The target is a pectinesterase inhibitor domain-containing protein from Linum tenue.

Target sequence: MEDLVGVSMKLTARNATRIVKRISRMLITRGAAMDPYCRHALGDCLELYADAKGELNDAAKDVFEYRDCFKANVEVSAAMDSASTCEDGFRERRYRSGHPLAVENEVFFRLTAVLLSFINMLHYN

Starting minibinder: MTRKEREEIQLQQAIQGFSFFEQGNKDAVYLAIKRYHKFKKFKSRDRASILFKAYKEFVDAVDNGADYKTLVEIAEKNRKKLEKEL

Folding the sequences together gives this model.
Amino acid sequence: MEDLVGVSMKLTARNATRIVKRISRMLITRGAAMDPYCRHALGDCLELYADAKGELNDAAKDVFEYRDCFKANVEVSAAMDSASTCEDGFRERRYRSGHPLAVENEVFFRLTAVLLSFINMLHYN
Amino acid sequence: MTRKEREEIQLQQAIQGFSFFEQGNKDAVYLAIKRYHKFKKFKSRDRASILFKAYKEFVDAVDNGADYKTLVEIAEKNRKKLEKEL
Repeated sequence: MEDLVGVSMKLTARNATRIVKRISRMLITRGAAMDPYCRHALGDCLELYADAKGELNDAAKDVFEYRDCFKANVEVSAAMDSASTCEDGFRERRYRSGHPLAVENEVFFRLTAVLLSFINMLHYN
Repeated sequence: MTRKEREEIQLQQAIQGFSFFEQGNKDAVYLAIKRYHKFKKFKSRDRASILFKAYKEFVDAVDNGADYKTLVEIAEKNRKKLEKEL
């Protein structure tokens, strides 16, 4: 079980890092020409996913250094919230076409859900 | 994954967090603060949601200096409300 948690945590953290880099690149290369509502939503998502990276790093320490699966569960839950909050930010701005992070938000949400299920199995077994 | 499916997972996580706080795991308050501020900061339509209202009540009590017994009562009340949404 610890091996599954470790692999899942690494994949989830790498995915968050890729999302942060992708958002940063979009803002740098297209920010001035971008719809202001989309640009603001991307800026919010950049902050949300940067927070998620920190939360996943803390969760890894809590599982493997401190043996605290409960604290790790709450940290990964906070990371999951970054995906749903980013998604809602686009939907609230009524972005007309598909927004640029819809796939990333769904994938990250699913990765954190899987990671949470593995952490829960480790905690109770 | 649909919005409804994501919201159900978030409900279950909130219920679990309040339950752990009621059982004496005070670290749950710290992450409740973190989740509340994410919802508040980014103008989620979920501000009217039962999740946001539960976190707001709990965190407002923390900010107002409520003692542990009061926070447990707030956690229990809100856990029970959230359980009815499942």

Every structure and binding outcome here is a computed prediction, and nothing has been measured.

Q: What does N64A, in the binder's third helix, do to the starting design?

A: The mutant ranks about the same. Neither asparagine nor alanine makes steady contact with the target here. The starting design remains the parent, the best design so far, from which each mutant is made and against which it is judged.

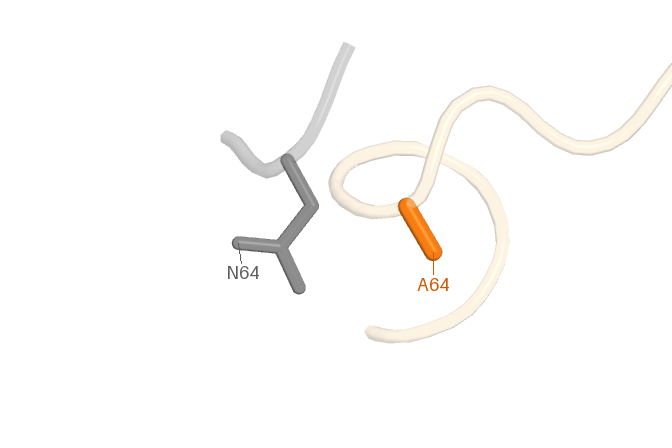
N64A, with the old side chain gray and the new one orange; target residues, blue in close-ups, are too distant to be drawn. Here and below, any dashes link polar atoms that lie close in one sampled model; the text follows the consensus of the predictions, so the two can differ.

Q: What about Q10I, in the first helix?

A: Predicted binding is far stronger. Glutamine hydrogen-bonds to the target's D81 and S84, whereas isoleucine rests against its F109. A nonpolar contact with that aromatic ring seems to be worth more than hydrogen bonds that water can also supply. This mutant becomes the parent.

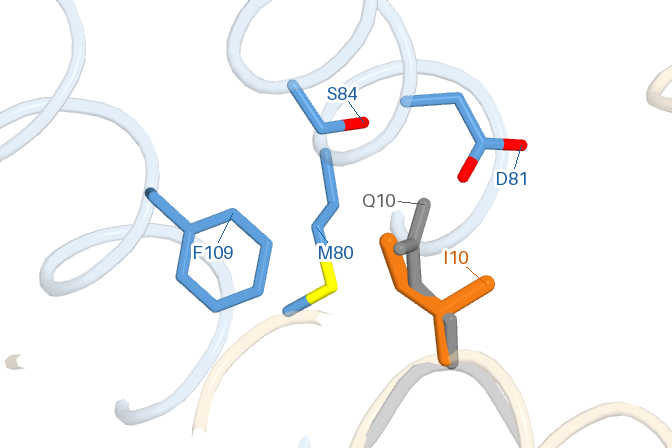
Q10I beside target M80, D81, S84 and F109.

Q: How do M1L, F20M and N25V fare together?

A: The mutant ranks far lower and is dropped. In the parent, binder M1 touches target F109 and R110 and makes a backbone hydrogen bond to E106, while binder F20 and N25 lie against target F70. The mutant cannot be placed reliably on the target, so its contacts are unknown, and no single mutation can be blamed.

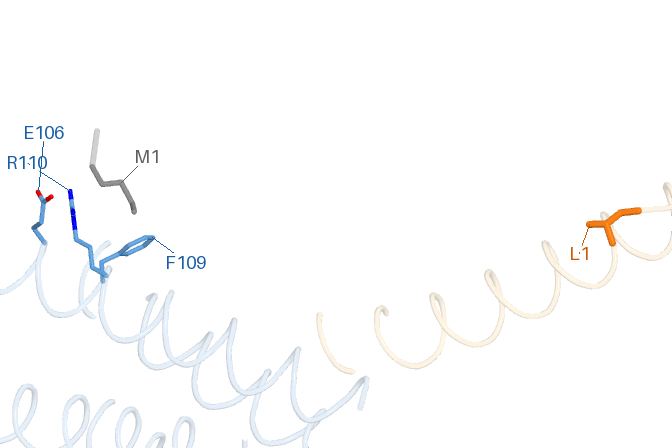
M1L laid onto the parent's pose, with target E106, F109 and R110.

Q: And Y30F, K34E and F42M, all in the second helix?

A: This is expected to be a far weaker binder, so the parent stays. The parent's Y30 grazes target V74, its K34 leans on V74 and A78, and its F42 sits among D44, E47, L48 and T85. Losing that ring or adding negative charge near an acidic surface could hurt, but the mutant's placement is too uncertain to tell.

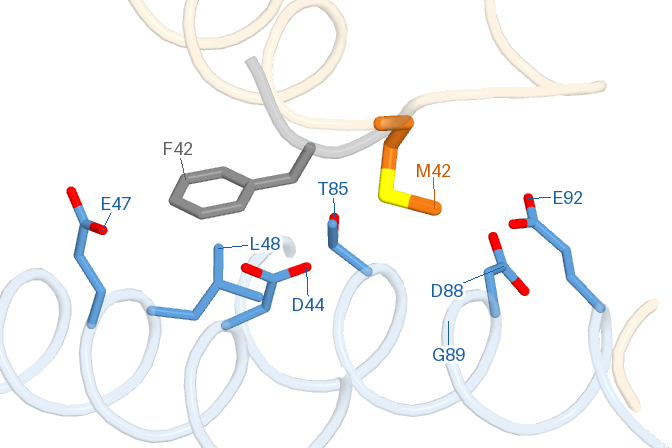
F42M laid onto the parent's pose, with target residues including D44, E47, L48 and T85.

Q: What follows from R6F, in the first helix?

A: Predicted binding is weaker, and the mutation is not kept. Arginine touches target F109 but lies near the similarly charged R91. Phenylalanine keeps F109 and reaches target M80 and D81, while binder K34 loses target A78. A rigid ring beside an acid may be a poor fit, despite the relief from repulsion.

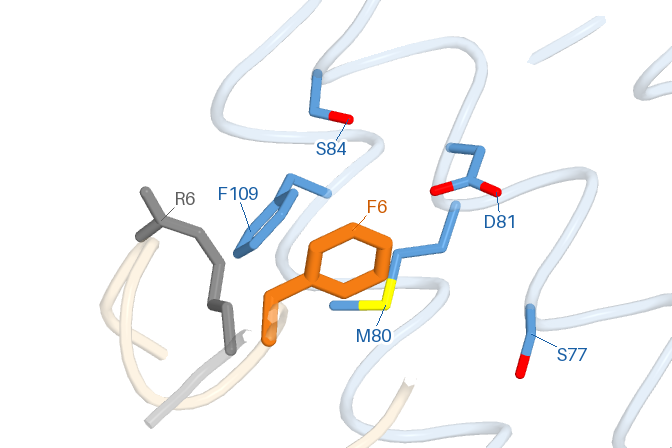
R6F, with the parent laid onto the new pose, near target M80, D81 and F109.

Q: Where does the combination of L31F, K38E and R45F land?

A: It ranks lower and is set aside. Binder position 31 still touches target V74. Binder K38 gives up a salt bridge to target E55 and hydrogen bonds to S82 and the A78 backbone, and its replacement sits near the acidic D81. In the binder's loop, F45 lacks arginine's contact with target E92. This mutant alone cannot apportion the cost.

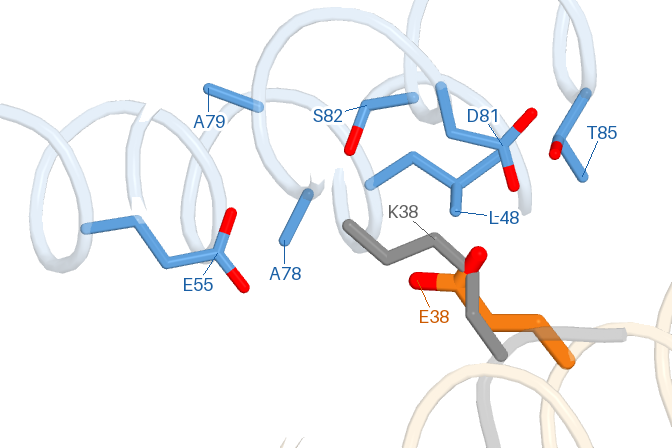
K38E amid target L48, E55, A78, D81 and S82.

Q: What does L31V do in the second helix?

A: The mutant is expected to be a weaker binder, so leucine stays. Both side chains touch target V74. Elsewhere, binder Q13 gains contact with target S77 and L116, while binder D27 loses target F70 and binder K38 loses target D81. The shorter valine may change how the helix settles.

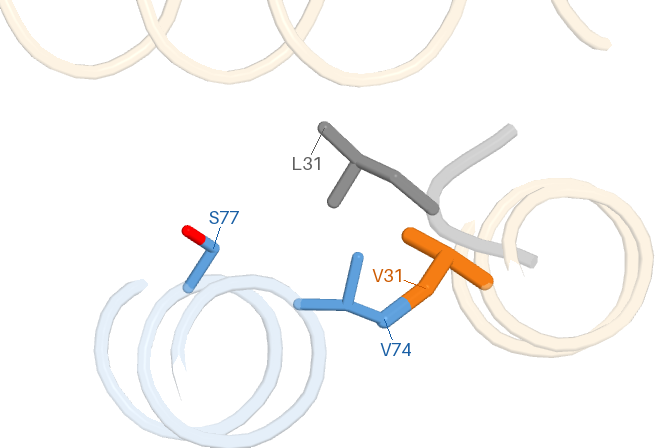
L31V next to target V74 and S77.

Q: How does D27G, earlier in that helix, compare?

A: It ranks lower, and the parent stands. Aspartate lies near the target's negatively charged D68 but also touches F70, whereas glycine makes no lasting contact. The lost contact, or glycine's tendency to loosen helices, may outweigh the removal of repulsion.

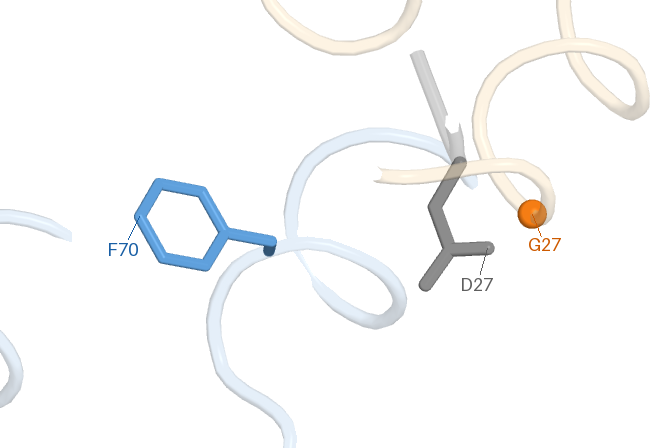
D27G beside target F70.

Q: What happens with K38E on its own?

A: Predicted binding is about unchanged, and the parent is retained. The bridge to target E55 disappears, but glutamate keeps L48 and hydrogen-bonds to T85. Among other shifts, binder Y30 now hydrogen-bonds to target E55, which may compensate. The earlier triple mutant's decline therefore probably involves L31F, R45F or the combination.

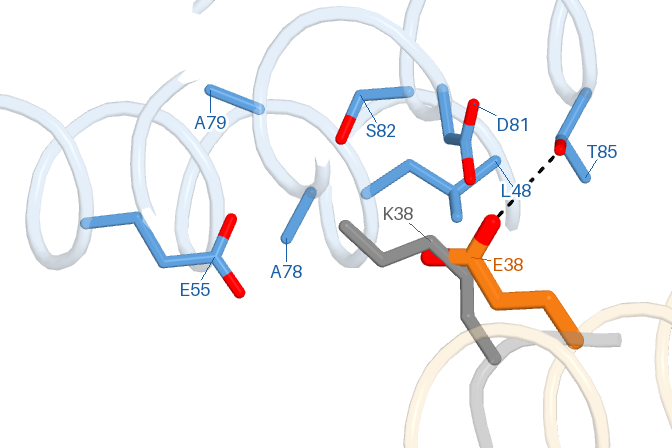
K38E with target L48, E55, D81 and T85.

Q: What is the effect of I10V?

A: The mutant ranks far lower, so isoleucine stays. Valine still touches target F109, and the contacts alone do not explain the drop. Since glutamine also does far worse here, the site plausibly needs both nonpolar character and isoleucine's reach.

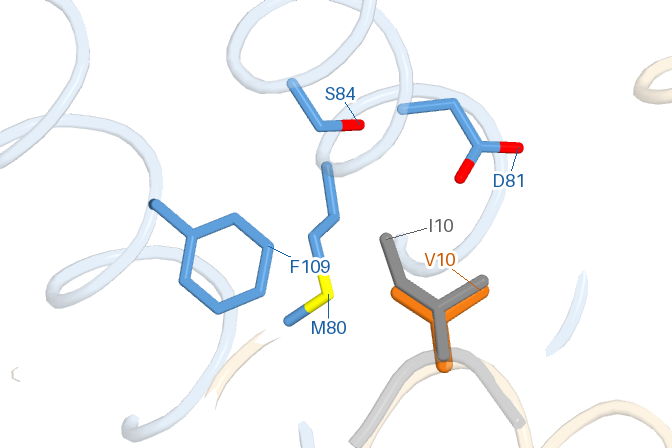
I10V near target M80, D81, S84 and F109.

Q: Back at position 6, what does R6K do?

A: Predicted binding is stronger, and this becomes the parent. Lysine keeps the contact with target F109, no longer crowds the positive R91, and forms a salt bridge with E106. Binder Y30 also gains target K71. Phenylalanine escapes R91 too yet ranks lower, so the new charge pairing is the likelier explanation.

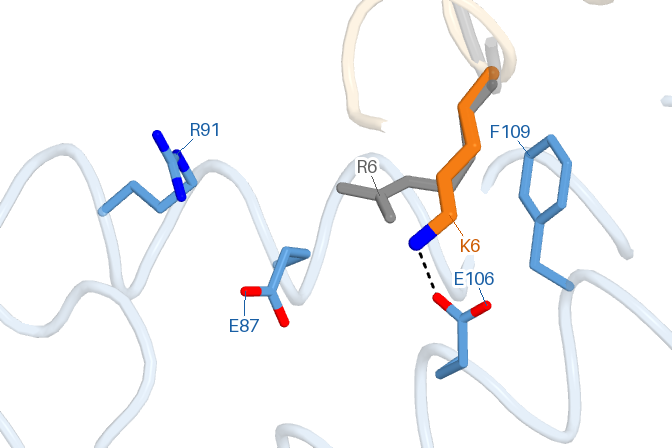
R6K among target E87, R91, E106 and F109.

Q: What about the opposite exchange, K41R, in the second helix?

A: The rank is essentially unchanged, and lysine stays. Either side chain forms a salt bridge with target E47, so the two positive groups appear interchangeable here.

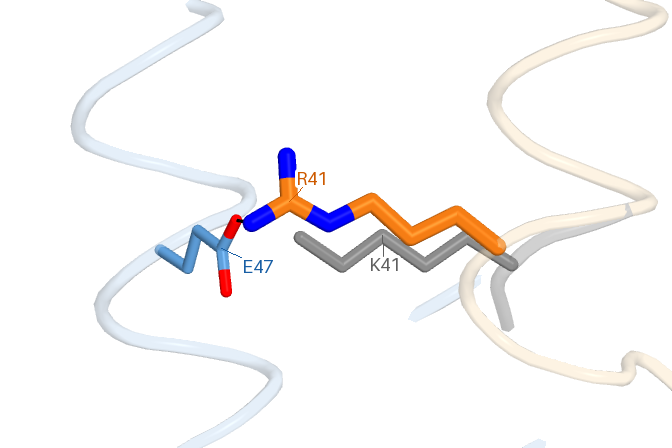
K41R beside target E47.

Q: How does R45H fare in the loop after that helix?

A: It ranks about level with the parent and is not adopted. Arginine lies against target E92, while histidine only brushes D88. Arginine's contact apparently contributes little.

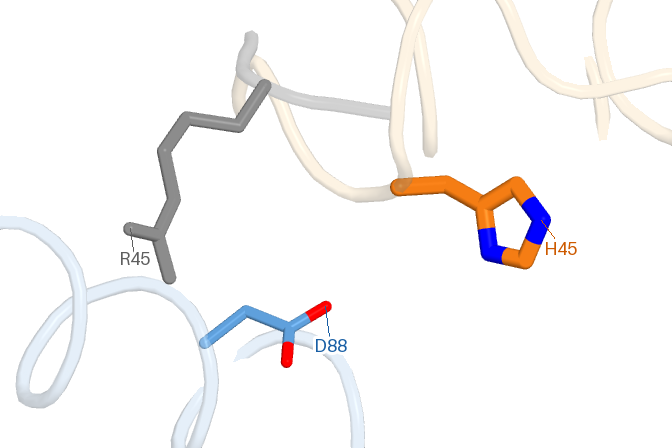
R45H near target D88, with the parent laid onto the new pose.

Q: What comes of K43R, R45F and I50P together?

A: The mutant is expected to be a stronger binder, and all three mutations pass into the parent. Binder K43 has no steady partner, but R43 hydrogen-bonds to target S84 and T85 and forms a salt bridge with D88. Binder F45 now lies across target D88, G89 and E92. Position 50, in the third helix, makes no steady contact before or after, though proline could reshape the nearby loop. No mutation can take sole credit, and F45's lack of contact in the earlier triple mutant suggests that its role depends on its neighbours.

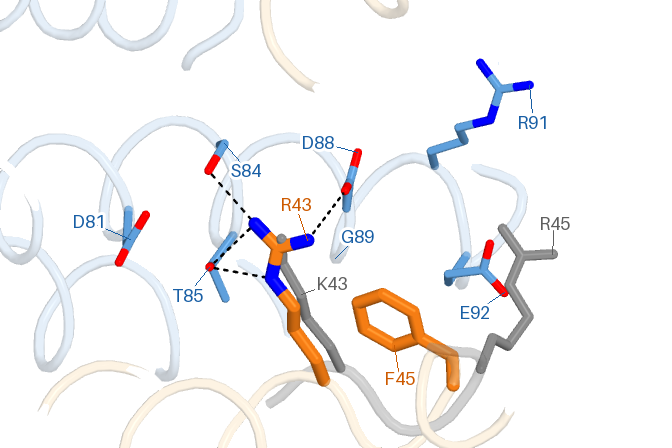
K43R and R45F with target S84, T85, D88, G89 and E92.

Q: And if D27S, H37K and F42R are combined?

A: Predicted binding is far weaker, so none is kept. Binder S27 still touches target F70, and binder K37 just reaches target D51. At position 42, arginine abandons the ring's contacts with target D44, E47 and L48 and engages S84, T85 and D88. It may compete there with binder R43, which now lies near the target's positive R93.

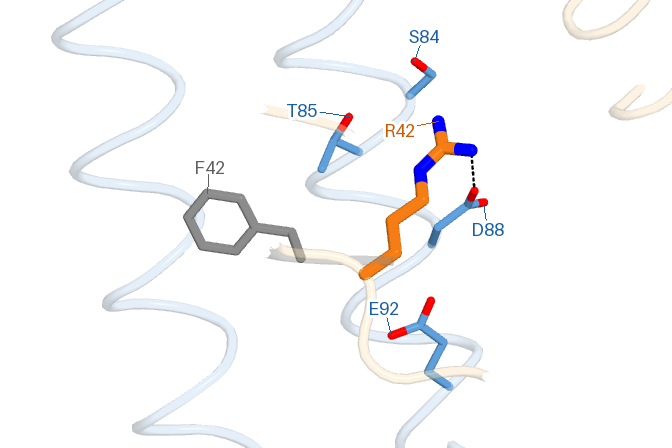
F42R near target S84, T85, D88 and E92, with the parent laid onto the new pose.

Q: What does D27S do by itself?

A: It ranks lower, and aspartate stays. Serine only skims target F70, so, as with glycine, reduced contact may cost more than escaping D68 saves. The decline is smaller than the preceding mutant's, suggesting that H37K, F42R or both add to that loss.

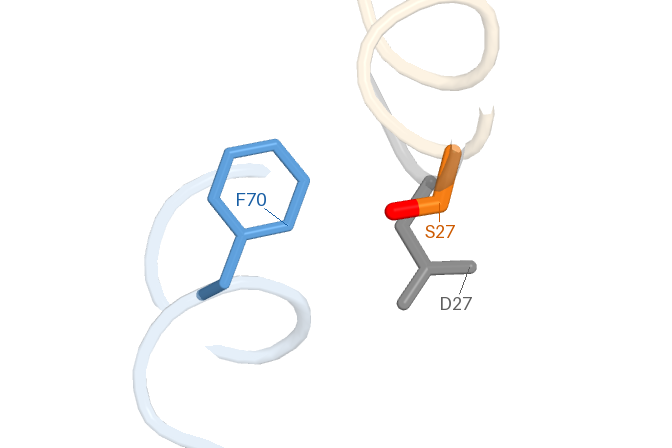
D27S beside target F70.

The best design overall carries R6K, Q10I, K43R, R45F and I50P. It ranks far higher than the start, and its interface is predicted with confidence.

Final sequence: MTRKEKEEIILQQAIQGFSFFEQGNKDAVYLAIKRYHKFKKFRSFDRASPLFKAYKEFVDAVDNGADYKTLVEIAEKNRKKLEKEL

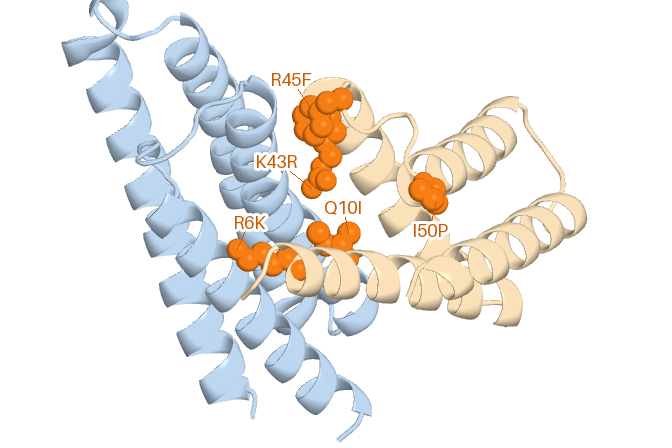
The final complex, with the target pale blue, the binder pale orange and the side chains that differ from the start as orange spheres.

So what does this target want from a binder? In the first helix, the predictions favor nonpolar contact with target F109, particularly from isoleucine at position 10, alongside binder M1 and I9. They also favor lysine at position 6, paired with target E106.

In the second helix, they prefer aspartate at 27 against target F70 and leucine at 31 against target V74. Binder K34, R35, K38 and K41 pair with the target's acidic E55, D81 and E47, although position 38 tolerates glutamate and 41 accepts arginine. Binder F20 and F42 look worth preserving, and R43 and F45 appear to suit the surface around target D88, with P50 alongside, but the evidence for these comes from combined mutations.

The predictions disfavor valine or glutamine at binder position 10, phenylalanine at 6, valine at 31, and glycine or serine at 27. Removing an apparent charge clash is not enough on this surface: the replacement that ranks higher keeps its existing contact and also finds a partner for its charge.